The polyketide cyclase from a Deltaproteobacteria bacterium presents a stretch of β-sheet where nonpolar side chains lie among acidic and basic ones. A binder has to cover this mixed surface while leaving the charged groups either a polar partner or access to water.

Target sequence: MSFSDYHFTTHWKIQAAPEAIYRVLKDGHRYQEWWKPAYVRTEKIGEKKVRALVRALLPYTLKFTTELIREQPPRELELRSTGELEGRGLWVLTPDEGATDVHFYWDVRANKRLLRWLSFLLKPVFKRNHDWVMRQGEPLLQEEVRRRGG

Starting minibinder, 93 residues: GTATVTVEVRGRTFSFRVDLDDPDPPFVILRIRVDGKEYAVYLRYIRDEKRFQLLAIRGKDVKVSVDDKGRVEYRAANGKTYDVRRVRDADDQ

Backbone model:
């Protein structure tokens, strides 16, 4: 098994309809506006492509590009990641009595040279940093959805 | 390699062939419509472990199994994990 292969699962509960949440999640180039401090910079580089710079709790950054490769509004968004995180992401939105269960599945390999060289020592650090980024995202997504009128 | 994922819903059985060597997404989304109702099964293929993980099911009374290529783990939204028994083990072995 490769030490750079990760299969992350995140569950959020957001007080909003799936449609409102979907619009926020689809706008990847705007993550720098609300998903702070983790998403340092997001830049639209194509119709469905966003270049991202993410800083985690510990002292490294990750640069990667996401591409929306499949959409089924308001329930599913699938993206391909290339660069220092390579793999696939899948958002699944499930309505639940006025709220929405938001699941994110992130299946990636870390291609950053230092992380690969020390990967078996740094695997817990990478996982911890990922978990920190995602824990920040839940309340921030809730706030952004409210700000957009959702 | 291929695997067969079998979904049973409302007394009907649907089989899906999944290409395990496909470089496209590790996420397998199986959609079934029966009598106007829509059902979905969300699976993740963990290539390094050569197994499927069941992520979610949309719809009631849905049974999922995978042939002898791997074990399916059911994980509900509440964090529970279940082993899904193969529906067709006796027929296919």

At the outset, binder F27, I29, Y42 and L55, on strands 3 to 5, cover the target's L90, V92 and Y105. Around them, binder D24 pairs with target R80 and R88, binder R31 with target E76, and binder R44 with target D107. All structures and outcomes here are computed predictions, untested by experiment. Each candidate is made from the best design so far and compared with it.

The first candidate carries A56L, on binder strand 5, and predicted affinity rises. The alanine only grazes target Y105, whereas the leucine rests against target V92. The longer side chain probably buries nonpolar surface that a methyl group cannot reach. A56L is carried forward.

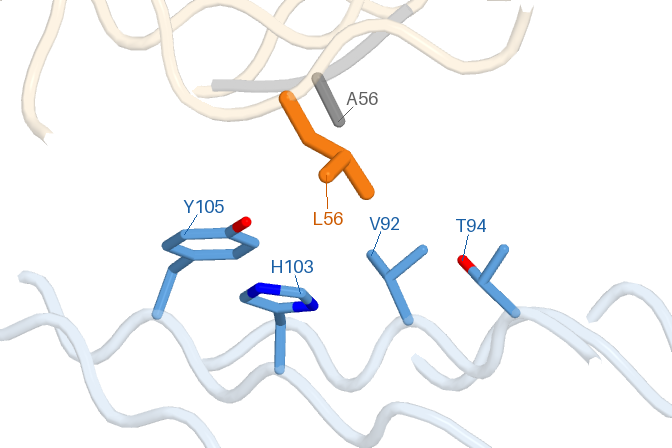
Binder A56L with target V92, T94, H103 and Y105, showing the old side chain in gray, the new one in orange and target residues in blue. Here and below, any dashes link polar atoms that lie close in one sampled model; only those that persist from model to model count as bonds in the text.

P26S/L55V brings a large predicted loss and is dropped. Binder loop position 26 still lies against target R88, and position 55 on strand 5 against target Y105, while new contacts appear elsewhere, including a hydrogen bond from binder D48 to target H7. The contacts do not explain the loss, and neither mutation can be blamed alone.

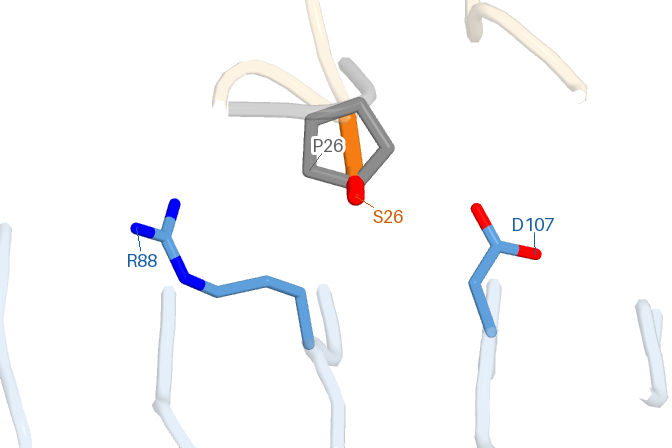
Binder P26S beside target R88 and D107.

With D48Y/R75L, both in binder loops, predicted affinity is about the same. The tyrosine removes a negative charge near target D5 but hardly engages that residue, and binder position 75 gives up a marginal contact with target T9. Binder R44 also comes away from target Y105. The pair is not kept.

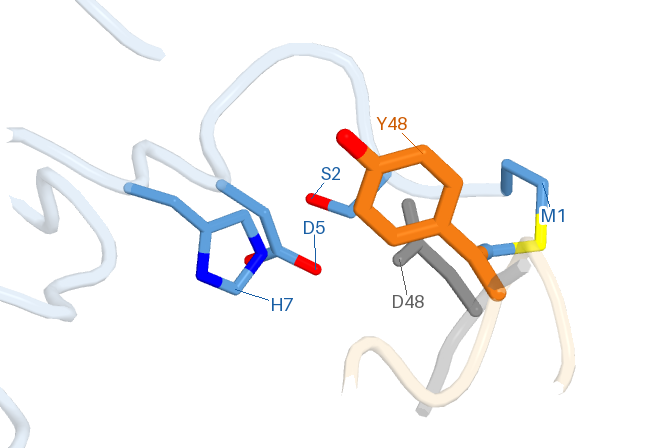
Binder D48Y with target M1, S2, D5 and H7.

D24K reverses a charge in a binder loop and leaves predicted affinity essentially unchanged. The aspartate forms a salt bridge with target R88, while the lysine finds no lasting partner. That bridge may be worth little, as is common when water competes for both charges. The binder retains D24.

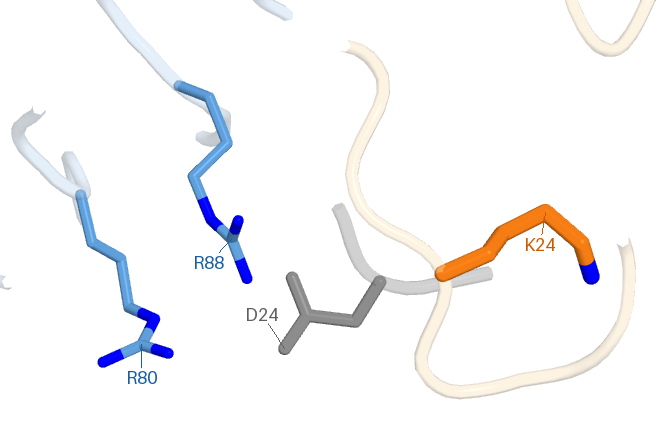
Binder D24K near target R80 and R88.

The strand 5 pair L55Y/R58S is expected to reduce affinity. The tyrosine keeps the leucine's contact with target Y105, reaches target T9 and hydrogen bonds to target D107, but the serine loses the arginine's contact with target R75. The binder also shifts, separating its P26 from target R88. The bulkier ring may force a poorer fit, though its effect is not isolated. Both mutations are discarded.

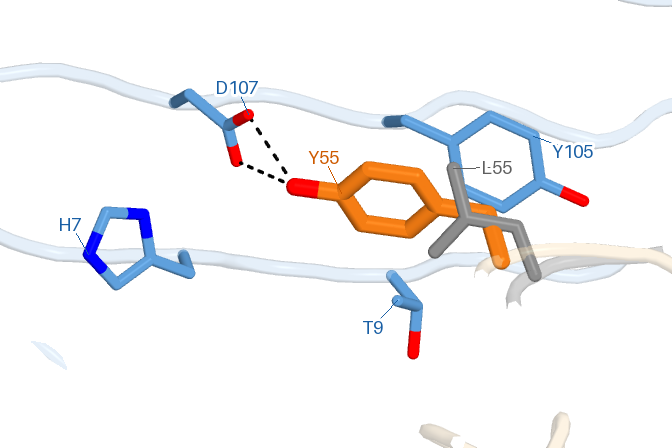
Binder L55Y among target H7, T9, Y105 and D107.

D48L makes no appreciable difference to predicted affinity. The leucine lies against target S2 and D5, replacing a binder aspartate that sits close to the like charge of D5. Although this looks favorable, the loop position seems to contribute little, consistent with the earlier tyrosine. D48 stays in the binder.

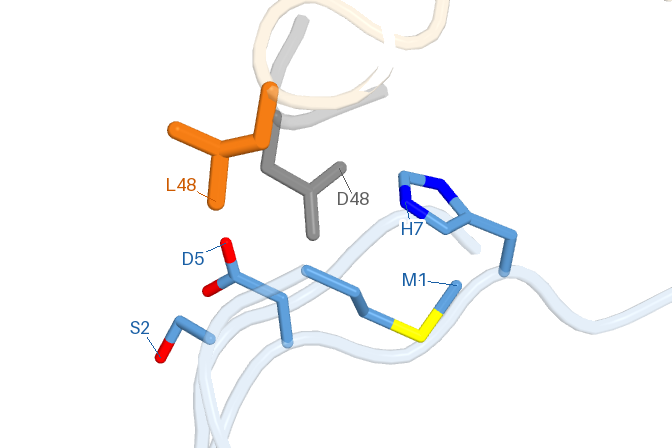
Binder D48L with target M1, S2, D5 and H7.

Predicted affinity falls with L56S. The serine loses the leucine's packing against target V92 and merely brushes target Y105, much as the original alanine does. This supports the inference that position 56 needs enough nonpolar reach to meet target V92, and the leucine remains.

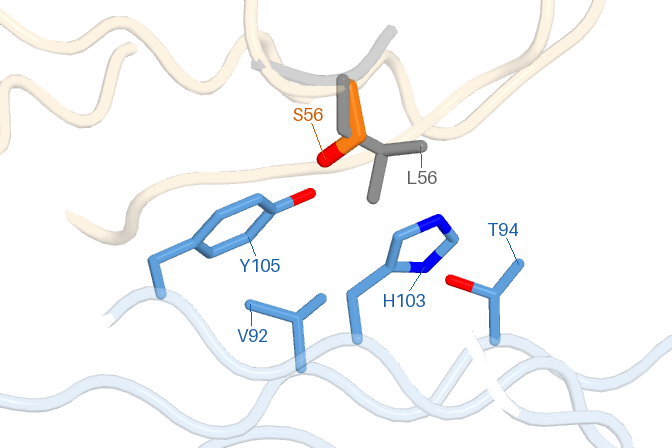
Binder L56S with target V92, T94, H103 and Y105.

For L55P/R58P, the modelled interface deteriorates severely. The original residues contact target Y105 and R75, respectively, but the mutant cannot be placed reliably on the target. Proline lacks a backbone amide hydrogen and restricts backbone geometry, so placing it twice in strand 5 plausibly disrupts the binder's sheet. The candidate is rejected.

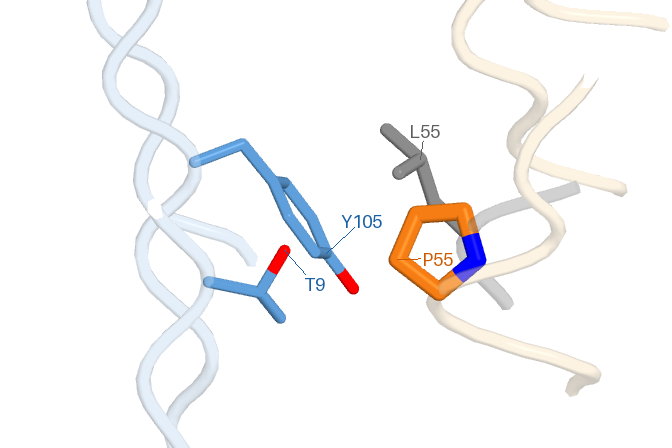
Binder L55P with target T9 and Y105.

P26V/R31Y gives a predicted gain. In the loop, valine keeps the proline's contact with target R88 and adds target D107. On strand 3, tyrosine exchanges the arginine's salt bridge to target E76 for a hydrogen bond and removes a positive charge near target R70. A neutral donor may suit this patch of mixed charges, but the valine's packing could equally be responsible. Both join A56L in the best design so far.

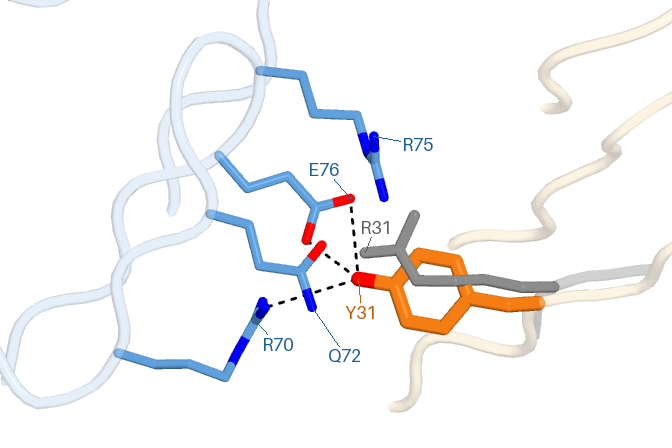
Binder R31Y among target R70, Q72, R75 and E76.

I29V/Y42Q/L56I alters strands 3, 4 and 5, and predicted affinity is much lower. The binder settles in a different position: its residue 29 moves from target L90 to E76 and V92, and its residue 56 from target V92 to H103. Binder Q42 hydrogen bonds to target Y105, whereas the tyrosine bonds to target E76. Together the original side chains probably keep the two sheets aligned, and all three are retained.

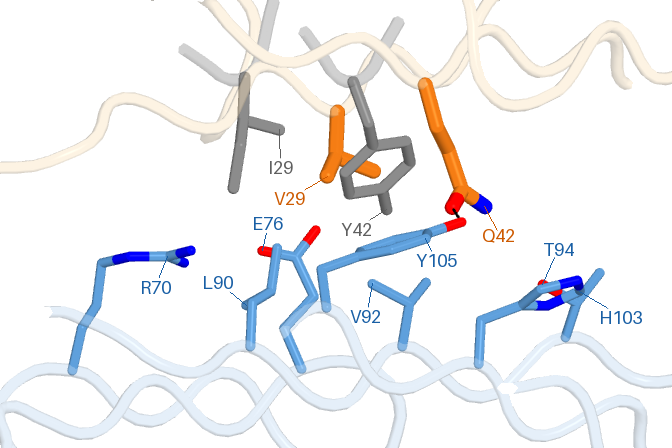
Binder Y42Q and I29V with target R70, E76, L90, V92, H103 and Y105.

P25L/A40T/R58I is expected to enhance affinity. On strand 5, isoleucine packs against target T94 in place of an arginine near the like charge of target R75. Binder T40 on strand 4 only skims target R75 and E76, and loop position 25 has no stable contact before or after. Elsewhere, binder D24 gains a salt bridge to target R80, and binder Y31 a hydrogen bond to target Q72. Trading repulsion for packing at 58 is a plausible cause, though untested alone. All three mutations are carried forward.

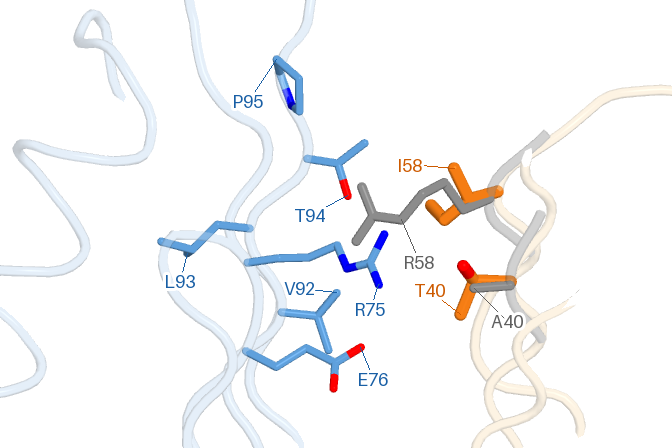
Binder R58I and A40T with target R75, E76, V92 and T94.

With V26E, predicted affinity falls sharply. The glutamate forms a salt bridge with target R88 but loses the valine's contact with target D107, and the binder shifts, drawing its D48 away from target S2 and D5. A carboxylate may be poorly tolerated so near the target's acidic D107, even with an arginine to pair with. The valine stays.

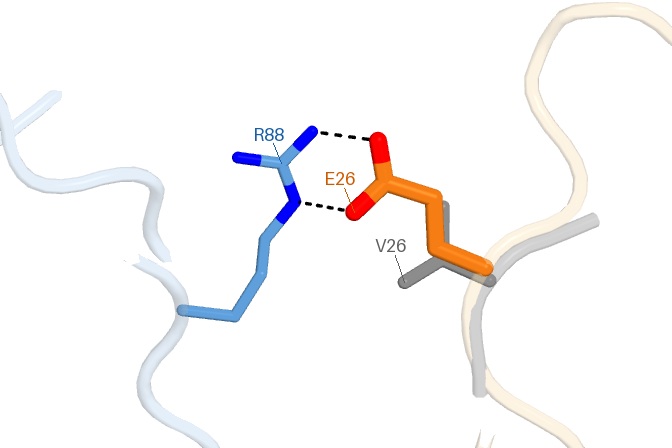
Binder V26E beside target R88, with the old binder laid onto the new pose.

I46K, on strand 4, leaves predicted affinity about level. Lysine lies against target H7 just as isoleucine does, presumably using the hydrocarbon part of its side chain, and binder D48 picks up packing with target D5. The mutation is not adopted.

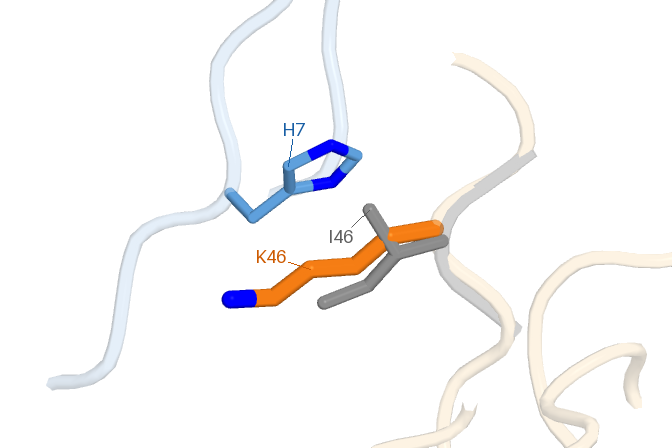
Binder I46K next to target H7.

The candidate D24F/Y31A/Y42E shows a large predicted loss, and no dependable binding arrangement emerges. Before the change, binder D24 pairs with target R80, binder Y31 hydrogen bonds to target R70, Q72 and E76, and binder Y42 bonds to target E76 while covering L90 and V92. Removing both tyrosines and putting an acid near target E76 probably undoes this region, although the individual costs are unknown. None of the mutations is kept.

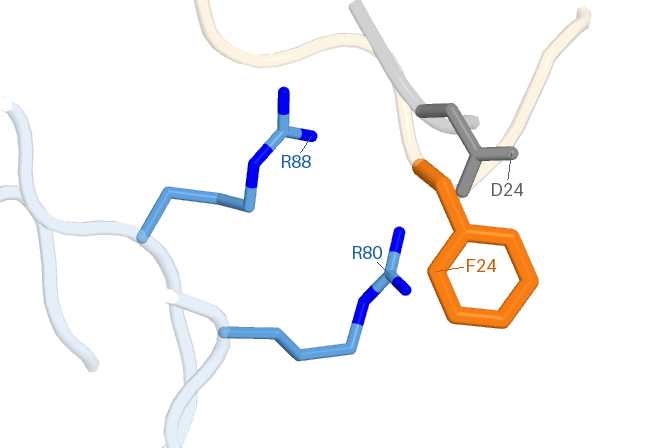
Binder D24F with target R80 and R88, the variant laid onto the earlier design's pose.

L56P lowers predicted affinity. The leucine touches target V92 and H103, while the proline touches H103 and Y105, and binder Y31 loses its hydrogen bond to target Q72. As with alanine and serine, contact with target V92 is missing, and proline may also strain the strand. The leucine is kept.

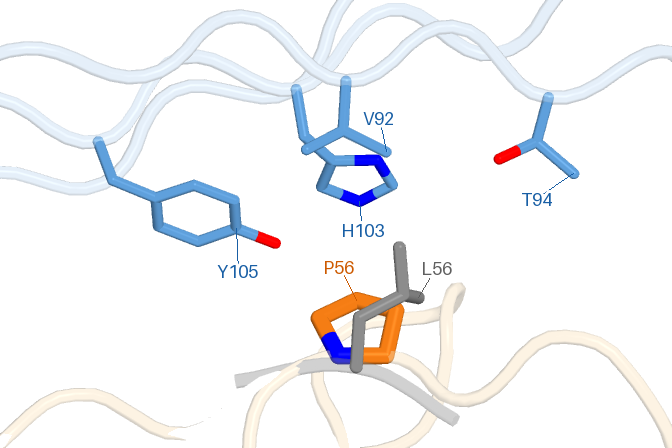
Binder L56P with target V92, T94, H103 and Y105.

In L56P/D67N/A77S, the modelled interface deteriorates greatly. The proline again exchanges target V92 for Y105. Binder positions 67, on strand 6, and 77, in a loop, make no persistent target contact in either form, so direct contacts do not account for the larger loss than with L56P alone. This candidate is set aside.

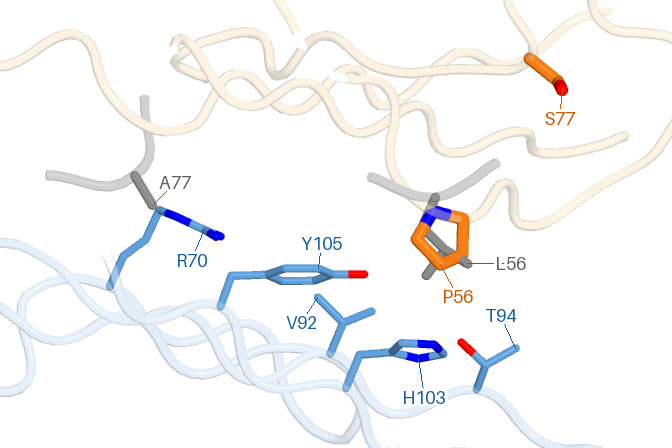
Binder L56P and A77S with target R70, V92, T94, H103 and Y105.

E38L/R44Y/N78D is expected to reduce affinity substantially. On strand 4, binder R44 forms a salt bridge with target D107 and hydrogen bonds to target T9 and the backbone of F8. Tyrosine still packs against target H7 and D107 and bonds to H7, but forfeits that network. Binder position 38 stays at the fringe of target R75, and position 78 has no regular partner. Losing the arginine is thus the likeliest cause, though not an isolated one. All three mutations are dropped.

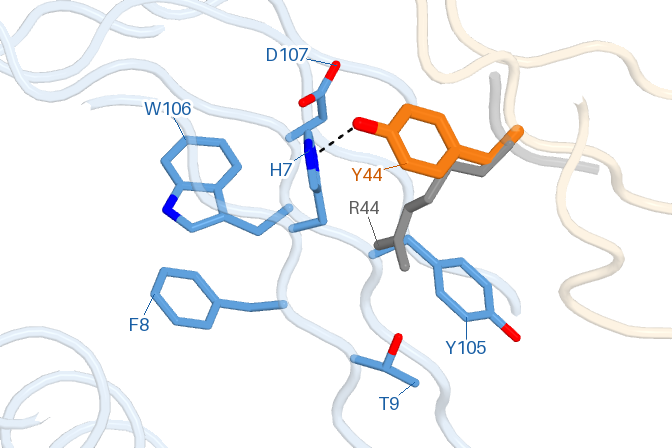
Binder R44Y among target H7, F8, T9, Y105 and D107.

For F27Q, on strand 3, predicted affinity is lower. The phenylalanine spreads across target R88, G89, L90, Y105 and D107, whereas glutamine packs only against L90 and hydrogen bonds to D107. The target's glycine probably leaves a shallow hollow that a flat ring fills better than an amide. The binder keeps F27.

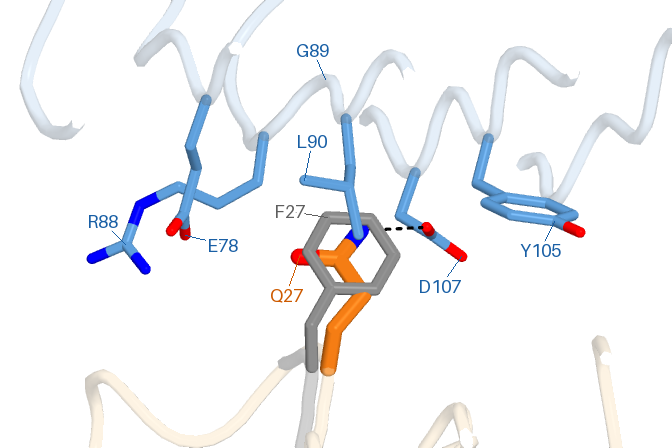
Binder F27Q with target R88, G89, L90, Y105 and D107.

The best design overall is P25L/P26V/R31Y/A40T/A56L/R58I. Its predicted affinity is far higher than that of the starting design, and its interface is modelled with confidence.

Final sequence: GTATVTVEVRGRTFSFRVDLDDPDLVFVILYIRVDGKEYTVYLRYIRDEKRFQLLLIIGKDVKVSVDDKGRVEYRAANGKTYDVRRVRDADDQ

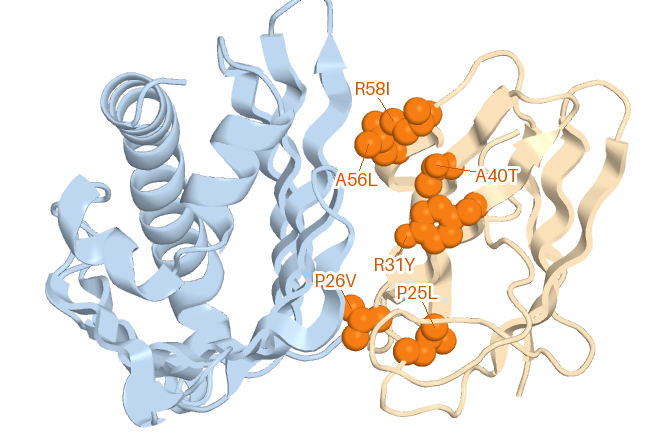
The final complex, with the target in pale blue, the binder in pale orange and side chains that differ from the start as orange spheres.

Against this target, the predictions favor nonpolar cover over the middle of the sheet. The clearest evidence is for an aromatic ring at binder position 27, over target G89, L90 and Y105, and a leucine at binder position 56 that reaches target V92. Binder I29, Y42 and L55 complete that cover, with Y42 also bonding to target E76, though their support comes from combined mutations.

Around this core, the favored binder has a compact nonpolar residue such as valine at 26, against target R88 and D107. With less certainty about individual contributions, it has a neutral hydrogen-bonding tyrosine at 31 facing target R70, Q72 and E76, an arginine at 44 linking target F8, T9 and D107, and an isoleucine at 58 on target T94. Binder positions 24, 46 and 48 each accept quite different chemistry with little predicted effect.

The predictions argue against proline in binder strand 5, small or polar replacements in the core, and glutamate at binder position 26. They also suggest that a new salt bridge or hydrogen bond is a poor trade here when it costs packing or moves the binder out of position.